Q: The target is a CdiI immunity protein domain-containing protein from Sporomusaceae: MTPEWKELKNFLGGTFHQDITSPEEALEDYIESVDKDWIQTIMDITNSFLESNLTEEEKNKFIQTYAEIYFPAVGRKPVEWLEDVAIRFKKSLSDRDKGNKVIR

The starting binder is a nanobody, numbered sequentially rather than by an antibody scheme: QVQLQESGGGLVEAGGSLRLSCLGSGLTDDIFAMGWFRQAPGKEREFVASILTILGTTNYADSVKGRFTISRDNAKNTVYLQMSSLKPEDTAVYYCAGLKGPRYDVWGQGTQVTVSS

Co-folded model of the target and the binder:
Amino acid sequence: MTPEWKELKNFLGGTFHQDITSPEEALEDYIESVDKDWIQTIMDITNSFLESNLTEEEKNKFIQTYAEIYFPAVGRKPVEWLEDVAIRFKKSLSDRDKGNKVIR
Amino acid sequence: QVQLQESGGGLVEAGGSLRLSCLGSGLTDDIFAMGWFRQAPGKEREFVASILTILGTTNYADSVKGRFTISRDNAKNTVYLQMSSLKPEDTAVYYCAGLKGPRYDVWGQGTQVTVSS
């Protein structure tokens, strides 16, 4: 497993674990708790994984192995859900650039 | 074990230039970005600039955009901060840092930059 996909695994397992209230809330908490450069890094890693030569089945299995999410209830395939996560990362970086947001 | 050592700080007149260097050892694995931070007396440490490993993307604090340039020489395991048009407000201890995970957690000892008016 490459260092990049190890970090994707750690993101999935650490963020979307059995004790979360919802995947959406867990993602927002993650975004608020990590460095901006890490959001950029994990987004780049996520996109590289999604664009890799793995089959859709292999990508889905990877995501389901590490994220504790019941995807039938989400109503999306795991790979489609992860694409939505990448979009949310991109939005968070754009939001931070637009307003000179208050630094916490 | 990753170790970072800054150099190139000193005293310079306003409007002048300095080039800071950050020499790393053990940087070949698990470093996803290198950054420069600074801390003025009585103030919190603040982000200055970063360069990301995967795509080479650079980021700058608004206060230094257009005046500072971050670059990397992988052959020398060195990251640079070229500072130009220096202002007294740039006076601080400058730290090099490495990003191995969600937060910068590898730090150098710092180098003093003093800009006189």
């Amino acid at each position: 497993m490459t260092p990049e996909w190890k970090e994707l695994k750690n993101f999935l397992g650490g963020t979307f674990h059995q004790d979360i209230t919802s995947p959406e809330e867990a993602l927002e908490d993650y975004i608020e708790s990590v460095d901006k450069d890490w959001i950029q890094t994990i987004m780049d890693i996520t996109n590289s994984f999604l664009e890799s030569n793995l089959t859709e089945e292999e990508k889905n299995k990877f995501i389901q192995t590490y994220a504790e999410i019941y995807f039938p209830a989400v109503g999306r395939k795991p790979v489609e859900w992860l694409e939505d996560v990448a979009i949310r990362f991109k939005k968070s970086l754009s939001d931070r650039d637009k307003g000179n947001k208050v630094i916490r | 074990q990753v170790q970072l050592q800054e150099s190139g700080g000193g005293l310079v007149e306003a409007g002048g230039s300095l080039r800071l260097s950050c020499l790393g050892s053990g940087l070949t694995d698990d470093i996803f970005a290198m950054g420069w931070f600074r801390q003025a007396p009585g103030k919190e440490r603040e982000f200055v600039a970063s360069i990301l490993t995967i795509l080479g993307t650079t980021n700058y604090a608004d206060s230094v955009k257009g005046r500072f340039t971050i670059s990397r020489d992988n052959a020398k395991n060195t990251v640079y901060l070229q500072m130009s048009s220096l202002k007294p407000e740039d006076t601080a201890v400058y730290y090099c840092a490495g990003l191995k995970g969600p937060r910068y957690d590898v730090w150098g000892q710092g180098t003093q930059v003093t800009v006189s008016s």

A: Every structure and outcome here is predicted, not measured.

Q: The binder's Leu52, in CDR2, rests against the target's Asp37 and Gln40. What would you expect from L52E?

A: Expect much weaker binding. No reliable complex emerges, probably because glutamate brings a negative charge close to the target's Asp37. Leu52 stays.

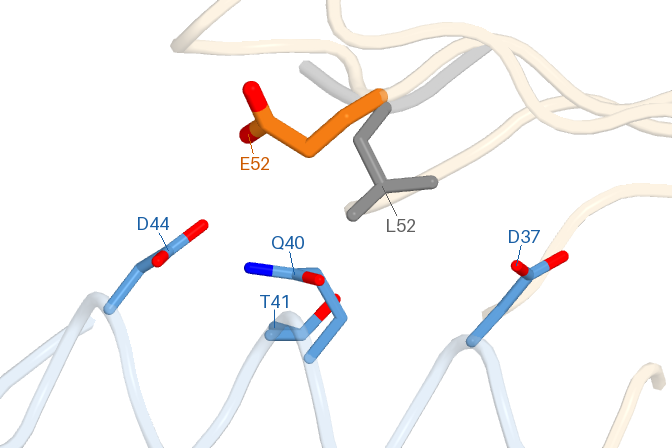
L52E on the earlier pose, with the old side chain gray, the new one orange, and target Asp37, Gln40, Thr41 and Asp44 blue. Only one of the repeated predictions is pictured each time, with dashes for its possible hydrogen bonds; the description keeps to bonds found in a majority of the models.

Q: In CDR1, Phe32 touches the target's Glu7, Trp38, Thr41 and Ile45. Is F32L an improvement or a regression?

A: A large predicted regression, with no convincing placement of the binder. Leucine is still hydrophobic, but may lack the broad, flat surface needed to span these helical residues.

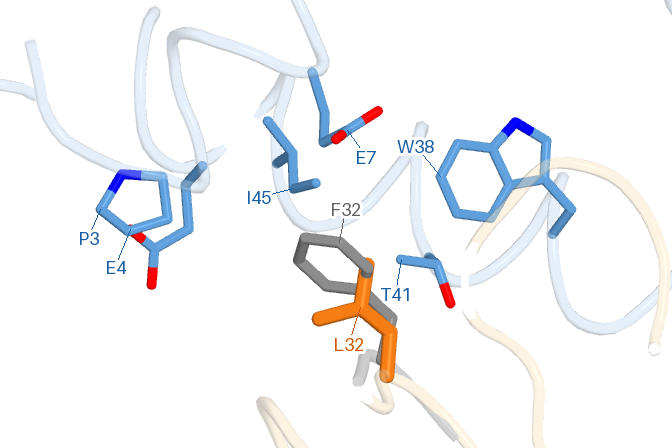
F32L beside target Glu7, Trp38, Thr41 and Ile45.

Q: Pro102 in CDR3 lies against the target's Val34 and Trp38 and shares a backbone hydrogen bond with its Asp35. Is P102Q neutral?

A: No, it is predicted to be very harmful, leaving the binding geometry uncertain. Proline's ring probably both covers the nonpolar patch and holds the backbone ready for that bond.

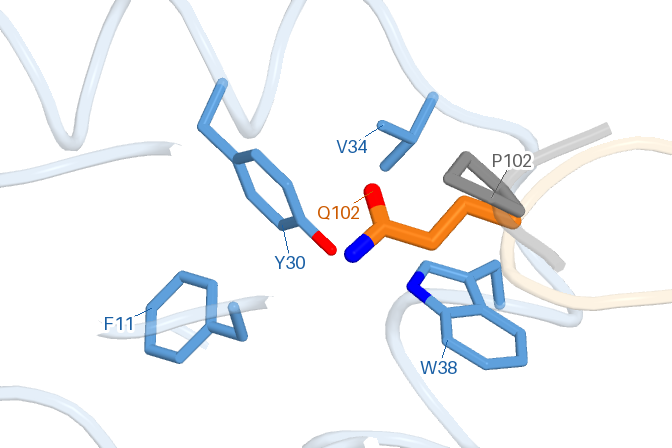
P102Q on the earlier pose, near target Val34 and Trp38.

Q: Leu55 in CDR2 contacts the target's Asp44. Is binding preserved, improved or reduced after L55Y?

A: Sharply reduced, in the prediction. Tyrosine may be too bulky here, though there is no trustworthy complex to show it. The starting sequence remains the best design so far.

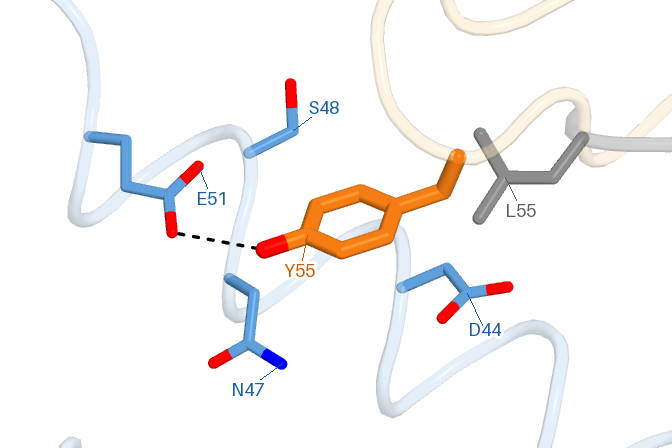
L55Y beside target Asp44, Asn47, Ser48 and Glu51.

Q: What would you expect from F32Y+R103S? The binder's Phe32 meets target Glu7, Trp38, Thr41 and Ile45, while Arg103 in CDR3 hydrogen-bonds to the backbone of target Ser33.

A: Expect stronger binding, probably, so both changes carry forward. Tyr32 keeps the ring's contacts except Ile45. Ser103 gives up the hydrogen bond and only grazes the target's Asp35, Lys101 and Ile103. These contacts don't explain the gain, and neither change can take sole credit.

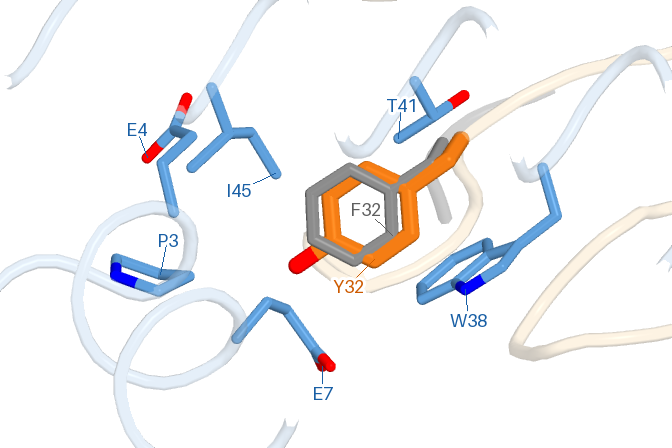
F32Y beside target Glu7, Trp38, Thr41 and Ile45.

Q: Asn59 in CDR2 hydrogen-bonds to the target's Asp37, and Leu99 in CDR3 sits against target Asp37 and Trp38. Does N59H+L99Y improve on the best design so far?

A: It is a large predicted regression, without a dependable bound arrangement. Two bigger side chains may crowd the target's Asp37, but either alone could be responsible.

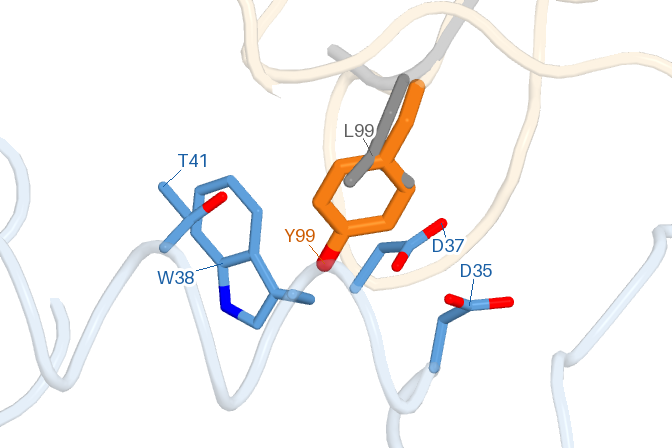
L99Y on the earlier pose, near target Asp37 and Trp38.

Q: Lys100 in CDR3 only brushes the target's Trp38. Is K100L neutral?

A: No, predicted binding is far worse, and the binder finds no clear position. So slight a contact doesn't explain that; an effect on the loop's shape is one possibility.

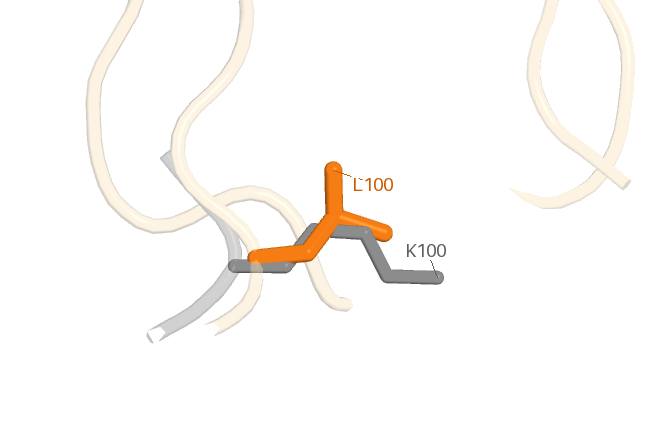
K100L on the earlier pose, with no target residue close enough to draw.

Q: The binder's Tyr32 touches target Glu7, Trp38 and Thr41, and its Leu99 touches target Asp37 and Trp38. Is binding preserved after Y32F+L99F?

A: It is predicted to fall steeply, with no credible complex. Phenylalanine at 32 is accommodated in the starting design, so suspicion falls on the larger ring at 99, although this candidate doesn't isolate it.

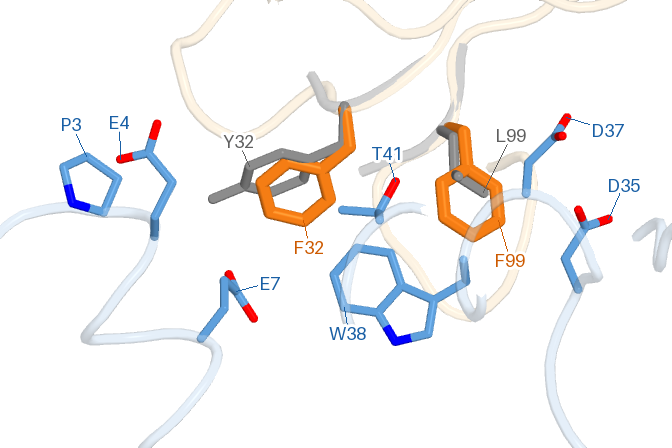
Y32F+L99F on the earlier pose, near target Glu7, Asp37, Trp38 and Thr41.

Q: What would you expect from Y32K, which replaces the binder's ring against target Glu7, Trp38 and Thr41?

A: Expect much weaker binding. The docking becomes uncertain, even though lysine could in principle pair with the target's Glu7. Together with F32L, this suggests the site needs an aromatic ring.

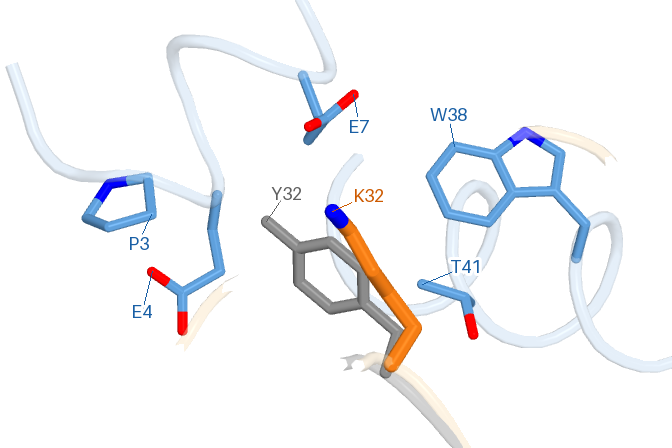
Y32K on the earlier pose, near target Glu7, Trp38 and Thr41.

Q: L99V shortens the binder side chain lying against target Asp37 and Trp38. Is that an improvement or a regression?

A: A large regression in predicted binding, with no settled interface. Valine branches closer to the backbone and may not reach the surface that leucine covers.

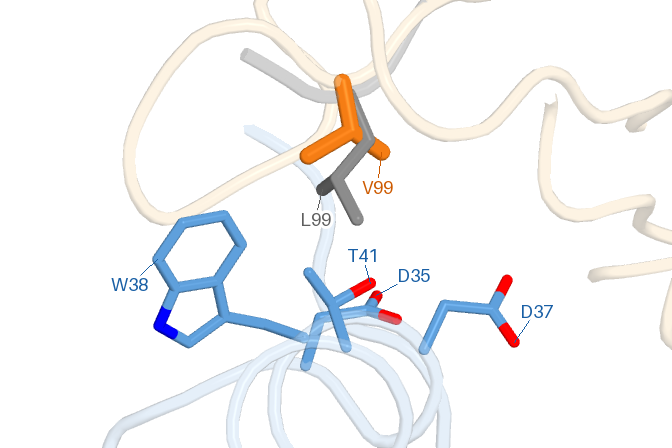
L99V on the earlier pose, near target Asp37 and Trp38.

Q: The binder's Leu52 contacts target Asp37 and Gln40, while its Ser103 skims target Asp35, Lys101 and Ile103. Is L52F+S103R neutral?

A: No, it is computed to be strongly detrimental, and no new contacts can be trusted. Arginine at 103 is tolerated in the starting design, so crowding by Phe52 is plausible but unproven.

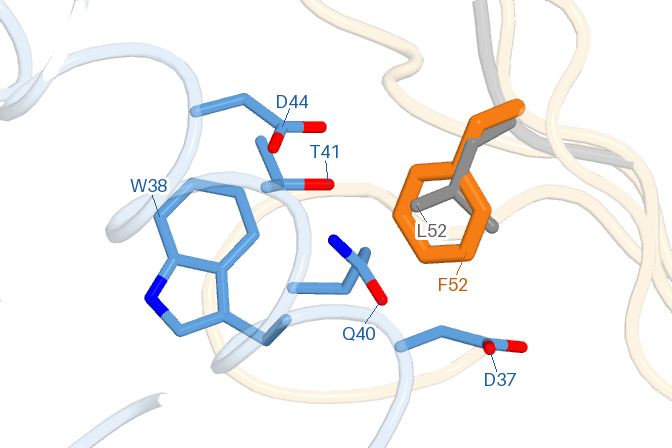
L52F on the earlier pose, near target Asp37, Gln40 and Thr41.

Q: Tyr104 in CDR3 leans on the target's Asp35 and Asp37 and hydrogen-bonds to the latter. How does binding fare after Y104E?

A: It is greatly reduced in the prediction, which yields no reliable fit. The change removes the ring and its hydroxyl, and the two aspartates probably repel the added charge.

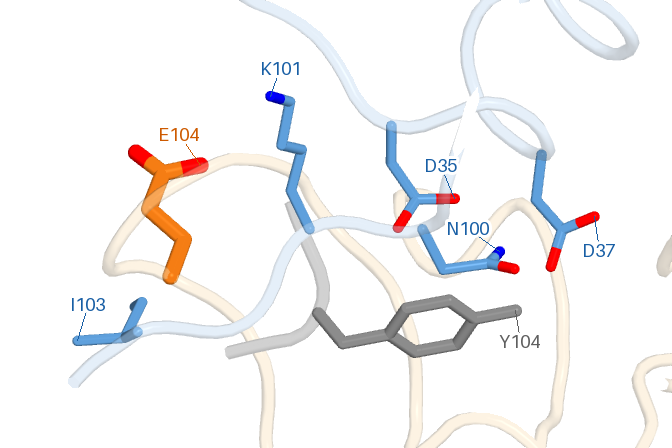
Y104E on the earlier pose, near target Asp35 and Asp37.

Q: What would you expect from L52Q, at the binder leucine that meets target Asp37 and Gln40?

A: Expect stronger binding, probably. Gln52 still lies against the target's Gln40 and adds hydrogen bonds to its Thr41 and the backbone of its Asp37. The binder's Asn59 also gains a hydrogen bond to target Asn100. A neutral amide seems to suit this polar spot, since it can donate hydrogen bonds where charged glutamate cannot. L52Q joins F32Y+R103S in the best design so far.

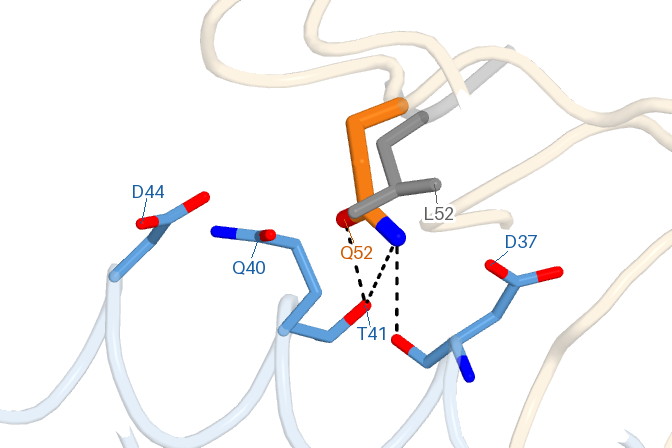
L52Q beside target Asp37, Gln40, Thr41 and Asp44.

Q: In CDR3, Gly101 just reaches the target's Trp38, while Pro102 covers target Val34 and Trp38 and bonds to the backbone of target Asp35. Is G101F+P102M an improvement or a regression?

A: A severe predicted regression, with no well-defined complex. Replacing glycine and proline together probably reshapes the loop, though their effects can't be separated.

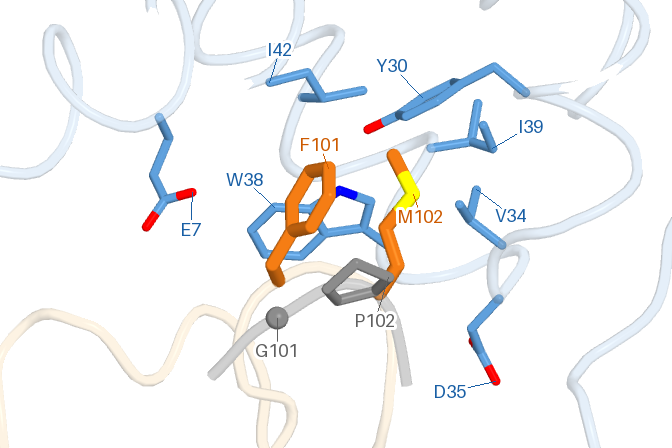
G101F+P102M on the earlier pose, near target Val34, Asp35 and Trp38.

Q: Ile54 in CDR2 rests on the target's Ile45, and the binder's Lys100 lightly touches target Trp38. Is I54L+K100S neutral?

A: Yes, predicted binding is about the same, and neither change is kept. Leu54 loses the Ile45 contact and merely brushes target Glu4, while Ser100 still grazes Trp38. Unless the changes offset each other, neither that Ile45 contact nor lysine's charge seems essential.

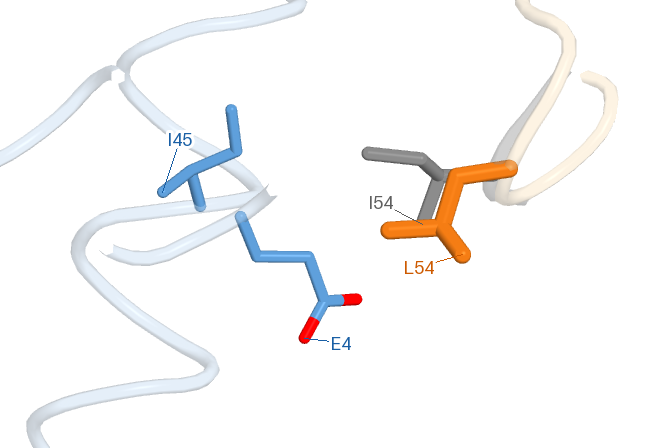
I54L beside target Glu4 and Ile45.

Q: The binder's Gly101 has only a glancing contact with target Trp38. Is binding preserved, improved or reduced after G101A?

A: Greatly reduced, by prediction. Ala101 does settle against Trp38, and the binder's Tyr32 gains a hydrogen bond to the backbone of target Pro3. But the binder's Pro102 loses target Val34, and its Phe47 and Asn59 both lose target Asn100. One methyl group may shift the binder enough to cost more than it adds.

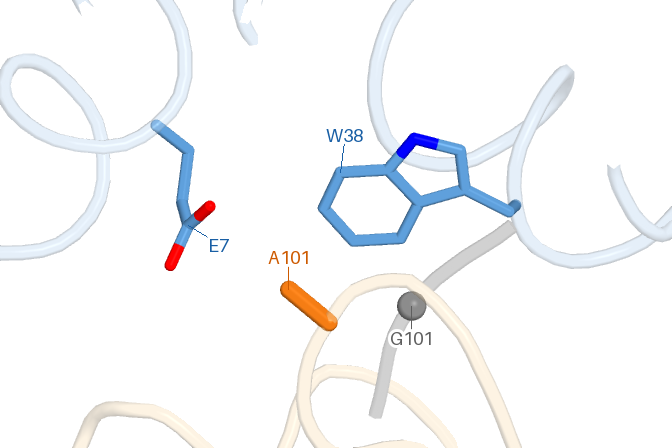
G101A beside target Glu7 and Trp38.

Q: What would you expect from G101W, at that same binder glycine on the edge of target Trp38?

A: Expect far weaker binding, with no convincing bound structure. As with alanine, the likely cause is too little room, or a backbone shape that only glycine adopts easily.

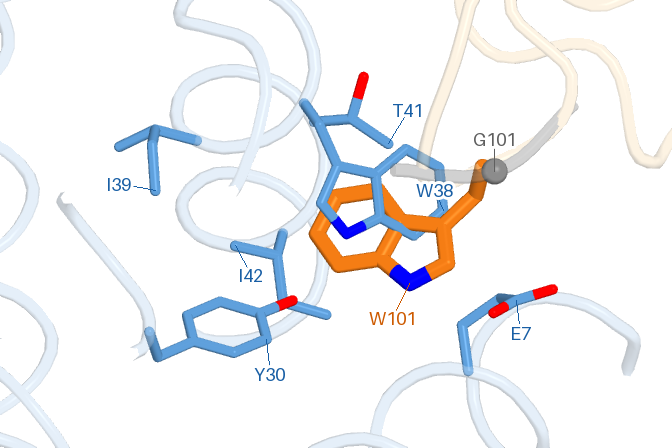
G101W on the earlier pose, near target Glu7, Tyr30, Trp38 and Ile42.

Q: Which design is best overall?

A: The one carrying F32Y+L52Q+R103S, predicted to bind better than the start, with moderate confidence in its interface: QVQLQESGGGLVEAGGSLRLSCLGSGLTDDIYAMGWFRQAPGKEREFVASIQTILGTTNYADSVKGRFTISRDNAKNTVYLQMSSLKPEDTAVYYCAGLKGPSYDVWGQGTQVTVSS

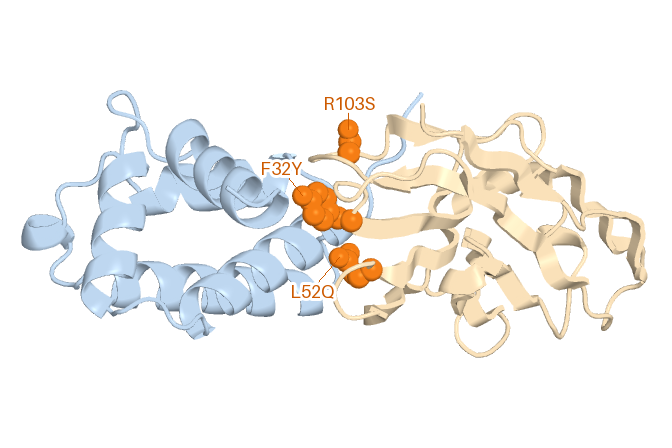
The whole final complex, with the target pale blue, the binder pale orange and the changed side chains as orange spheres.

Q: What does this target want from a binder?

A: The predictions favor a close fit around the target's Trp38 and hydrogen-bond donors around its Asp37. On the binder, Trp38 is served by an aromatic ring at 32, leucine at 99 and proline at 102, with glycine kept at 101. Asp37 is served by Ser50, Gln52, Asn59 and Tyr104. Tyr32 and Ser103 are favored as a pair.

Around this core, the binder's Leu55 meets target Asp44 and is worth keeping. In the framework, Phe47 contacts target Asn100, and Asp62 forms a salt bridge with target Arg96, though neither binder position is varied.

The predictions argue against negative charge at binder positions 52 and 104, losing the ring at 32, resizing Leu99, adding a side chain at 101, and placing tyrosine at 55 or leucine at 100. Even CDR3 residues that hardly contact the target can matter, probably by shaping the loop.